# Reading an antibody interface on a Bacillota monooxygenase

The antibody Fv studied here covers a patch of helices, strands and loops on a monooxygenase from Bacillota. VH faces several acidic side chains mixed with nonpolar ones, while VL meets a largely hydrophobic surface.

Target sequence: MNKGTAEGEKQMTVAEAIREYVNETEGLEFYEQEPEKGLGILVKGDNSYMETIMNLTKYFDDHNVDDVNMELEGMYVECQGDDTIVYFPELEAQL

Starting Fv: VH: QVQLVQSGAEVKKPGASVKVSCKASGYTFTDYGIHWVRQAPGQGLEWMGYIFPGRGKAKYNEKFKGKATMTSDTSASTAYMELSSLRSDDTAVYYCARLFTLLSSGKAYWGQGTTVTVSS VL: DIVMTQSPSTLSASVGDRVTITCKASQSVNDFLAWYQQKPGKAPKLLISDASTLQSGVPSRFSGSGSGTEFTLTISSLQPDDFATYFCQQFADPTKTFGQGTKLEIK

Computed backbone of the complex, before any changes:
């Protein structure tokens, strides 16, 4: 049994935190065309993927997300023209 | 103080296998990936892959798939890398390392290296 | 994969010289770049992290600069202990690719 209050704050997983962050953030979309590569984030424009990662890690800290290091160890990017796709290969693609 | 201590030098014949160990101390072993890097005599550093201990998953450089197998034993805080079907061009120094992440700048930690010599 | 290309491959220099080694990335790695020194028979030793952050115990004659795709390691006045091989490494993705190395030799 958990030792929280009746409403006790639920701990967010990395996947949940990413999904909430993308849904709340203009300029970010899910990238669903390559679902076998895991959870993908489409970052529009020419220099925002590093800022997106930095802001996402701050979001993880603010929500006390567990297992962040494992997901960031496996994260990678693909550049296509002016856009960047950030993949979290251990997480299920957004549908 | 973070330390990675590797097993000693190995001399093997072609066709044999070798298993190199890397014992970690000074940090929580399951919080960071362990990377394996090889350096053939007189050559540069070549990334082989990594394992994230506790999850049992390894990711390999395509060049080393089928050649290298990376595992860990979390109760012993030890990572392993096994090389199969050794050839003379597998002669190299093999390093384990805890490398930077995007969140964890500042330091990288290397084992002392394990020399594997494959000679007929 | 992000390809890291160093130049020159070999550099001959004398004690007291100012030397510069460059590293070029095939795509932006922002500031996520490290420089290592390696002497024969030893593991690489970290000199500089995050493109320009000098590690504790590393002499101040070493400095790093650059961002994005082009980076330099500078030794302002070469000392006998500095003859070694130098590597850059990106850590912007999990493959953590190395440059091919620059061997710094005494002239």
């Amino acid at each position: 049994m958990n030792k929280g209050t009746a409403e006790g704050e639920k701990q967010m997983t990395v996947a949940e935190a990413i999904r909430e962050y993308v849904n709340e953030t203009e300029g970010l979309e899910f990238y669903e065309q390559e679902p076998e590569k895991g959870l993908g984030i489409l970052v529009k424009g020419d220099n925002s993927y590093m800022e997106t990662i930095m802001n996402l890690t701050k979001y993880f800290d603010d929500h006390n997300v567990d297992d962040v290091n494992m997901e960031l160890e496996g994260m990678y990017v693909e550049c296509q023209g002016d856009d960047t796709i950030v993949y979290f290969p251990e997480l299920e693609a957004q549908l | 103080q973070v330390q990675l201590v590797q097993s000693g030098a190995e001399v093997k014949k072609p066709g044999a296998s070798v298993k190199v160990s890397c014992k970690a101390s000074g940090y929580t072993f399951t919080d960071y990936g362990i990377h394996w890097v090889r350096q053939a005599p007189g050559q540069g550093l070549e990334w082989m892959g990594y394992i994230f201990p506790g999850r049992g998953k390894a990711k390999y450089n395509e060049k080393f798939k089928g050649k290298a197998t990376m595992t860990s034993d979390t109760s012993a805080s030890t990572a392993y890398m096994e090389l199969s079907s050794l050839r003379s061009d597998d002669t190299a120094v093999y390093y384990c390392a805890r490398l930077f992440t995007l969140l964890s700048s500042g330091k990288a930690y290397w084992g002392q290296g394990t020399t594997v010599t494959v000679s007929s | 994969d992000i390809v890291m290309t160093q130049s020159p491959s070999t550099l001959s220099a004398s004690v007291g010289d100012r030397v510069t080694i460059t590293c070029k990335a095939s795509q932006s790695v922002n500031d996520f770049l490290a420089w290592y020194q390696q002497k024969p028979g030893k593991a690489p030793k970290l000199l500089i992290s995050d493109a320009s952050t000098l590690q504790s115990g590393v002499p101040s004659r070493f400095s790093g600069s650059g961002s994005g795709t082009e980076f330099t390691l500078t030794i302002s006045s070469l000392q006998p202990d500095d003859f070694a091989t130098y590597f850059c490494q990106q850590f912007a993705d999990p493959t953590k690719t190395f440059g091919q190395g620059t061997k710094l030799e005494i002239k």

All structures and outcomes come from comparing computer predictions of the interface, not from measurement. Numbering is sequential along each chain. Binder residues are marked VH or VL, and unmarked residues belong to the target.

## Isoleucine at VH 52 and arginine at VH 59

Isoleucine in place of VH Phe52, with arginine in place of VH Lys59, leaves predicted affinity about level with the start. Isoleucine keeps the ring's contacts with Met70 and Glu73 but trades Asn69 for Glu90. Arginine preserves the Glu90 salt bridge and adds a hydrogen bond to the Pro89 backbone, while VH Arg55 loses its bridge to Asp67. The start remains the running best.

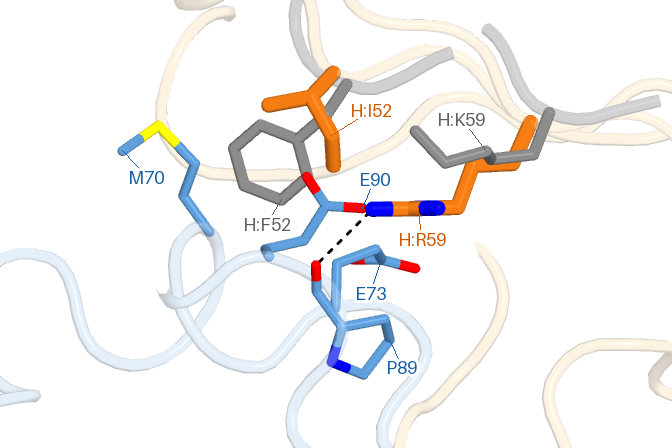
Isoleucine at VH 52 and arginine at VH 59 appear in orange, the superimposed old side chains in gray, and target Met70, Glu73, Pro89 and Glu90 in blue. Each close-up shows one of several predicted models, with close polar atoms joined by dashes; a bond that most other predictions lack is treated as absent in the text.

## Threonine at VH 55

With threonine in place of VH Arg55, the modelled interaction gets weaker. Arginine pairs with Asp67 and lies against Met70, and a short, neutral side chain may manage neither. The new pose is too uncertain to confirm this, and the swap is dropped.

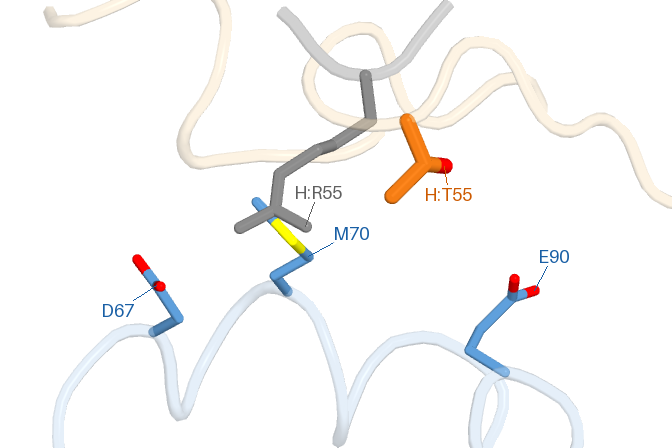
Threonine replaces VH Arg55, shown with Asp67, Met70 and Glu90.

## Leucine at VL 30

Leucine in place of VL Asn30 is expected to enhance affinity. Whereas asparagine touches Met50, leucine settles against Tyr49, Val77 and Cys79, a hydrophobic group that probably suits a nonpolar partner. Elsewhere, the VH Gly33 backbone gains a hydrogen bond to Glu73. This design becomes the running best.

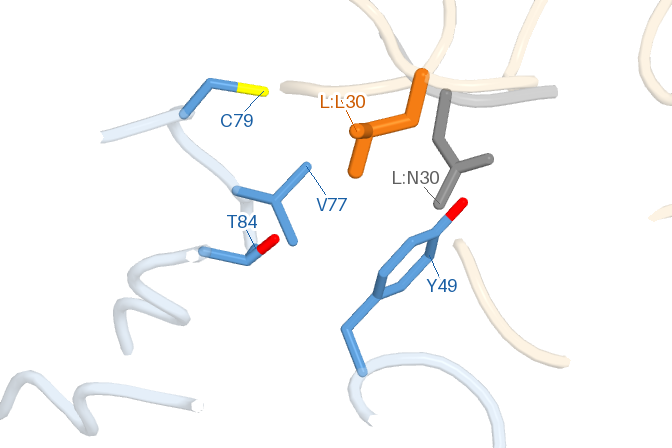
Leucine replaces VL Asn30, shown with Tyr49, Val77, Cys79 and Thr84.

## Serine at VL 30

The design with serine in place of VL Leu30 is predicted to bind far more weakly. Serine touches Tyr49 and hydrogen-bonds to it, but no longer reaches Val77 or Cys79. The polar bond apparently cannot repay the lost packing, so leucine stays.

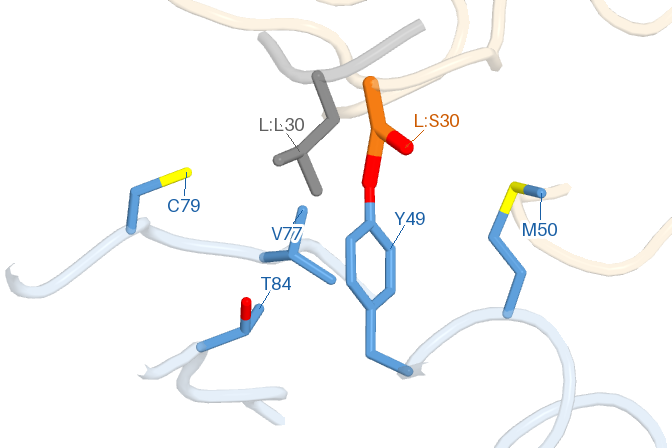
Serine replaces VL Leu30, shown with Tyr49, Val77 and Cys79.

## Leucine at VL 32 and glycine at VL 93

Leucine in place of VL Phe32 and glycine in place of VL Asp93 make the modelled interaction much stronger. Leucine keeps Tyr49 but gives up the ring's contacts with Met50 and Val77. Glycine only grazes Tyr76 and Val77, where aspartate rested on Tyr76, and VH Tyr50 gains a hydrogen bond to the Gly74 backbone. Shedding bulk or charge may ease the fit, though neither swap can be credited alone. Both enter the running best.

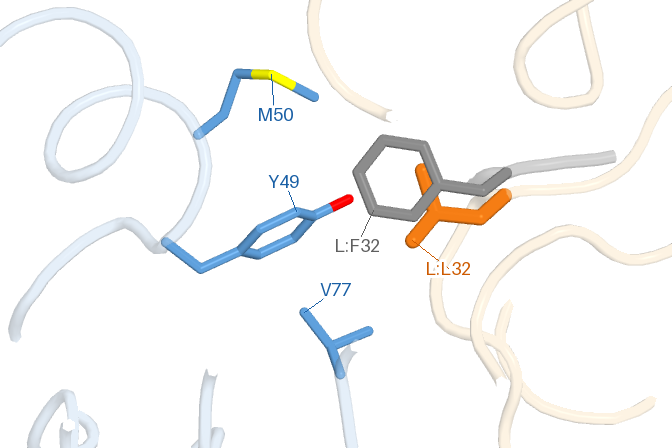
Leucine replaces VL Phe32, shown with Tyr49, Met50 and Val77.

## Asparagine at VH 55 and tyrosine at VH 101

Predicted affinity hardly moves with asparagine in place of VH Arg55 and tyrosine in place of VH Thr101. Asparagine exchanges the Asp67 salt bridge for contact with Met70, and tyrosine finds no lasting partner where threonine touched Leu72 and Glu73. A new bridge from VH Lys57 to Glu90 may offset these losses. Neither swap is kept.

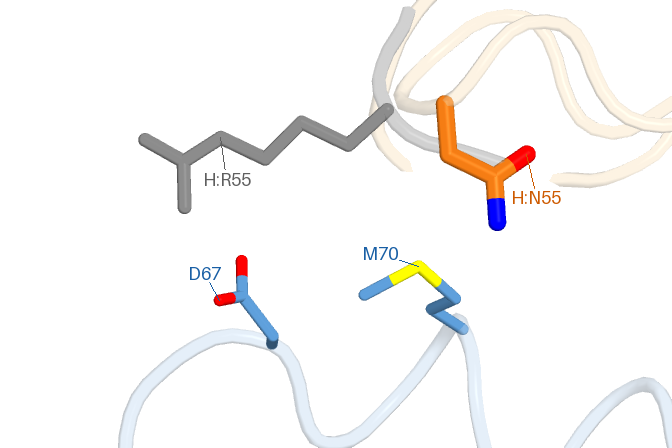
Asparagine replaces VH Arg55, shown with Asp67 and Met70.

## Phenylalanine at VH 107

With phenylalanine in place of VH Lys107, the Fv is predicted to bind more tightly. Neither side chain consistently touches the target, so direct contacts do not explain the gain. The swap may reshape CDR-H3, since VH Leu99 now meets Glu73 and VH Leu102 meets Asn69, while VH Tyr50 and VH Thr101 leave Glu73. This design is the new running best.

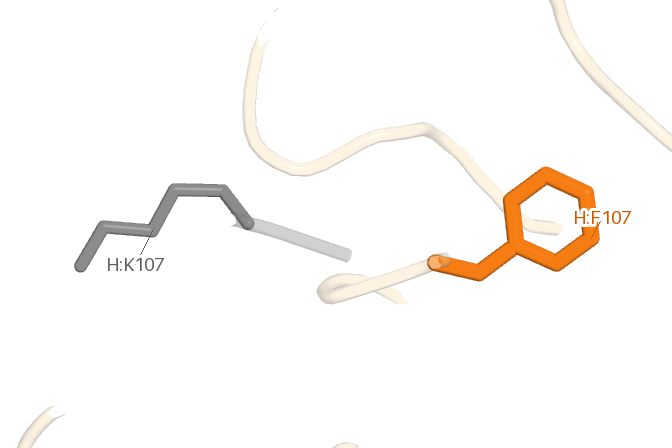
Phenylalanine replaces VH Lys107, with no target residue near enough to draw.

## Glycine at VH 102 and aspartate at VH 107

Glycine in place of VH Leu102, together with aspartate in place of VH Phe107, is expected to reduce affinity sharply. Glycine loses the packing against Asn69 and Glu73, and VH Leu99 also leaves Glu73. Aspartate, like phenylalanine, has no stable target partner. Lost packing and an altered loop could both contribute, and the running best stands.

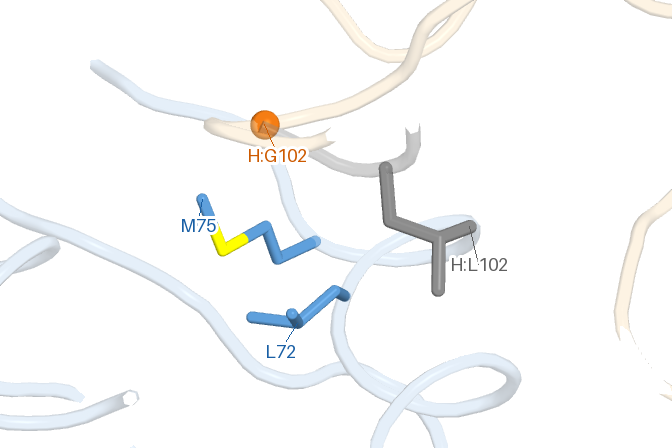
Glycine replaces VH Leu102, shown with Leu72 and Met75.

## Lysine at VH 52 and tyrosine at VL 30

With lysine in place of VH Phe52 and tyrosine in place of VL Leu30, the modelled interaction gets much weaker. Lysine forms salt bridges with Glu71 and Glu90 but abandons Asn69 and Glu73, and VH Lys59 loses its own bridge to Glu90. Tyrosine keeps Tyr49, gives up Cys79, touches Val77 and hydrogen-bonds to Thr84. The added polar bonds seem a poor exchange for the original packing. Both swaps are set aside.

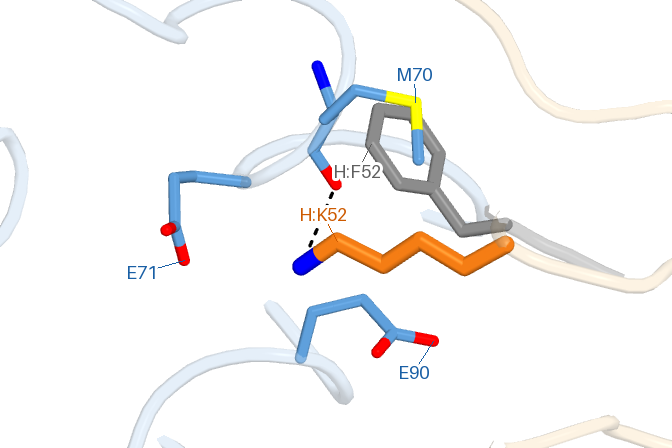
Lysine replaces VH Phe52, shown with Met70, Glu71 and Glu90.

## Tryptophan at VH 31

Tryptophan in place of VH Asp31 makes no appreciable difference to predicted binding. Both residues hydrogen-bond to Asn69 through the backbone, which probably explains why such different side chains are tolerated. The running best keeps aspartate.

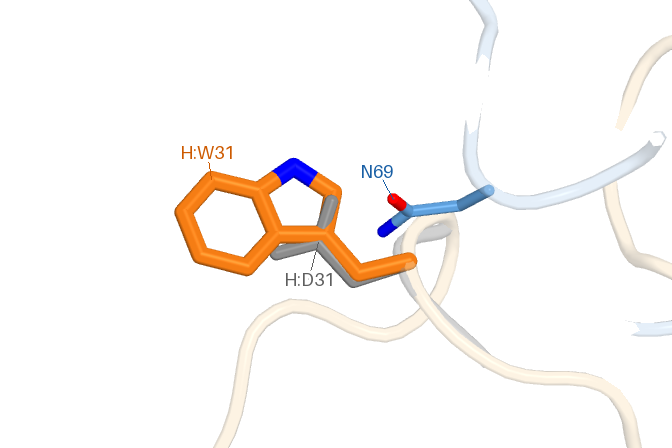
Tryptophan replaces VH Asp31, shown with Asn69.

## Arginine at VH 59

Arginine in place of VH Lys59, now on its own, leaves the modelled interaction about as strong as before. Its packing shifts from Glu90 to Pro89, but the Glu90 salt bridge survives. Either positive side chain appears to serve, and lysine is retained.

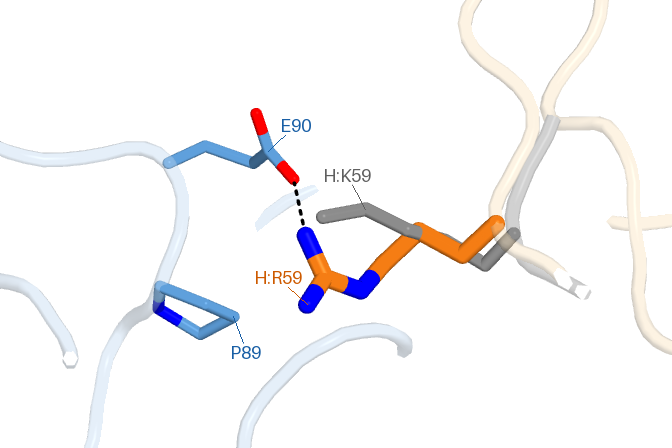
Arginine replaces VH Lys59, shown with Pro89 and Glu90.

## Lysine at VH 31 and glutamine at VH 52

A design with lysine in place of VH Asp31 and glutamine in place of VH Phe52 is predicted to bind much more weakly. The backbone bond from VH 31 moves from Asn69 to Met70. Glutamine keeps Met70 and Glu73 but loses Asn69, and VH Lys59 parts from Glu90. Because VH 31 tolerates tryptophan, the missing phenylalanine ring is the likelier cause, though lysine may contribute. Neither swap carries forward.

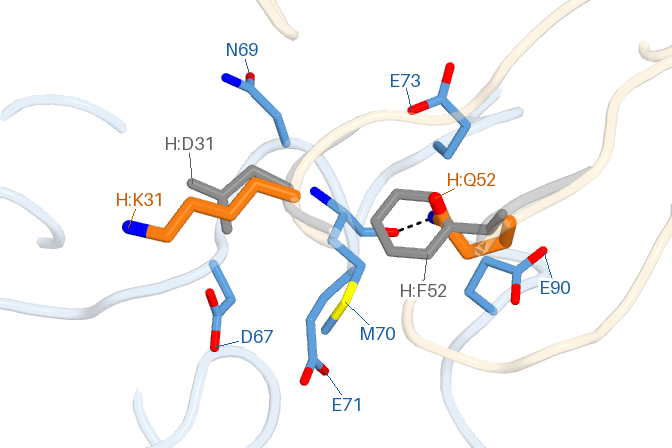
Lysine at VH 31 and glutamine at VH 52 are shown with Asn69, Met70, Glu73 and Glu90.

## Arginine at VH 33 and asparagine at VL 28

Expected affinity falls steeply with arginine in place of VH Gly33 and asparagine in place of VL Ser28. Asparagine touches Cys79 just as serine does. Arginine keeps the backbone bond to Glu73 and adds contacts with Met70 and Glu73, but VH Phe52 loses Glu73. This suggests crowding by arginine, although the swaps are not tested separately. The running best is unchanged.

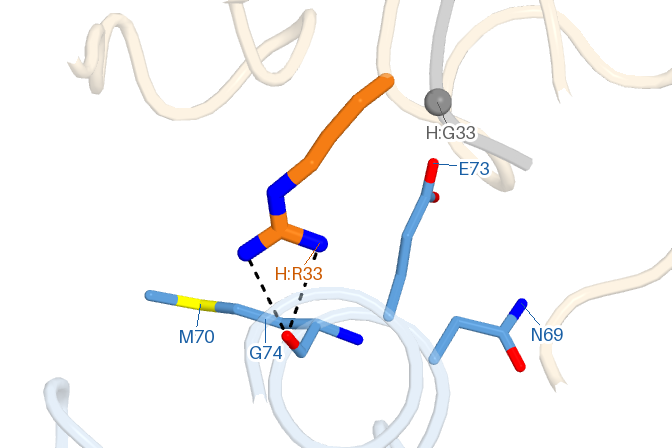
Arginine replaces VH Gly33, shown with Asn69, Met70, Glu73 and Gly74.

## Serine at VH 52

Serine in place of VH Phe52 greatly weakens the modelled interaction. The ring spans Asn69, Met70 and Glu73, whereas serine merely brushes Glu90. The bridge from VH Lys59 to Glu90 also disappears. This single swap suggests that nonpolar bulk here both covers the target and steadies neighbouring contacts, and phenylalanine stays.

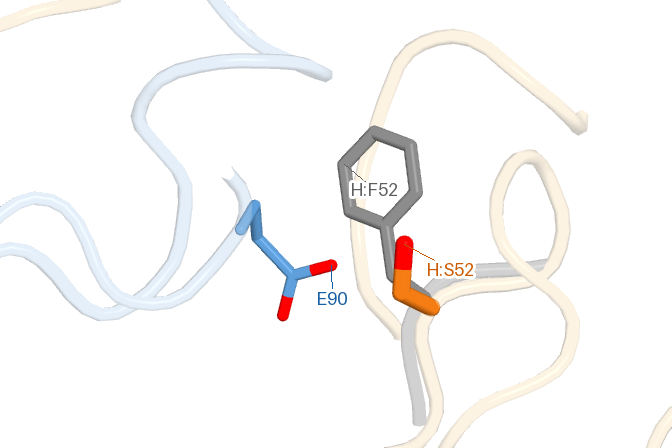
Serine replaces VH Phe52, shown with Glu90.

## Proline at VH 52 and glutamate at VL 30

Proline in place of VH Phe52 and glutamate in place of VL Leu30 are expected to reduce affinity greatly. Proline touches Met70 and Glu90 but misses Asn69 and Glu73. Glutamate keeps Tyr49 and hydrogen-bonds to Thr84, yet loses Cys79. Either loss of nonpolar packing could be responsible, and neither swap is adopted.

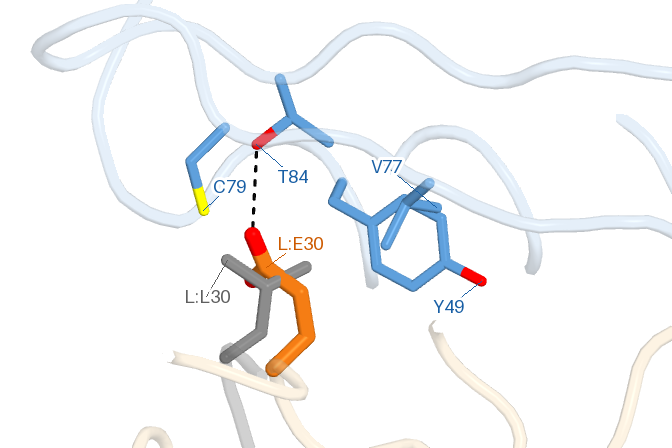
Glutamate replaces VL Leu30, shown with Tyr49, Val77, Cys79 and Thr84.

## The resulting Fv

The best design overall carries VL Leu30, VL Leu32, VL Gly93 and VH Phe107. It is predicted to bind far more tightly than the start, and its interface is modelled with confidence.

Final Fv: VH: QVQLVQSGAEVKKPGASVKVSCKASGYTFTDYGIHWVRQAPGQGLEWMGYIFPGRGKAKYNEKFKGKATMTSDTSASTAYMELSSLRSDDTAVYYCARLFTLLSSGFAYWGQGTTVTVSS VL: DIVMTQSPSTLSASVGDRVTITCKASQSVLDLLAWYQQKPGKAPKLLISDASTLQSGVPSRFSGSGSGTEFTLTISSLQPDDFATYFCQQFAGPTKTFGQGTKLEIK

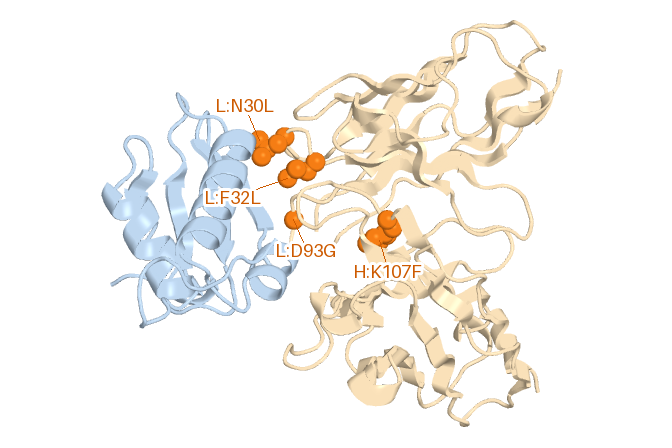
The whole complex shows the target in pale blue, the binder in pale orange and the side chains that differ from the start as orange spheres.

## What this target wants from a binder

On VH, the predictions favor nonpolar bulk over Asn69, Met70 and Glu73, supplied by VH Phe52 with VH Leu99 and VH Leu102. VH His35 and the VH Gly33 backbone hydrogen-bond to Glu73, while lysine or arginine at VH 59 pairs with Glu90. Phenylalanine is preferred to lysine at VH 107, apparently through an indirect effect.

On VL, they favor leucine at position 30 against Tyr49 and Cys79, and the combination of VL Leu32 with VL Gly93. Nearby, VL Ala92 makes a backbone hydrogen bond with Val77, and VL Pro94 rests on Tyr76.

The predictions argue against small polar residues at VL 30 or VH 52, and against threonine at VH 55. Paired swaps warn, less certainly, against longer polar residues or proline at VH 52, bulk at VH 33 and glycine at VH 102. Throughout, they favor preserving hydrophobic packing over trading it for extra hydrogen bonds or salt bridges.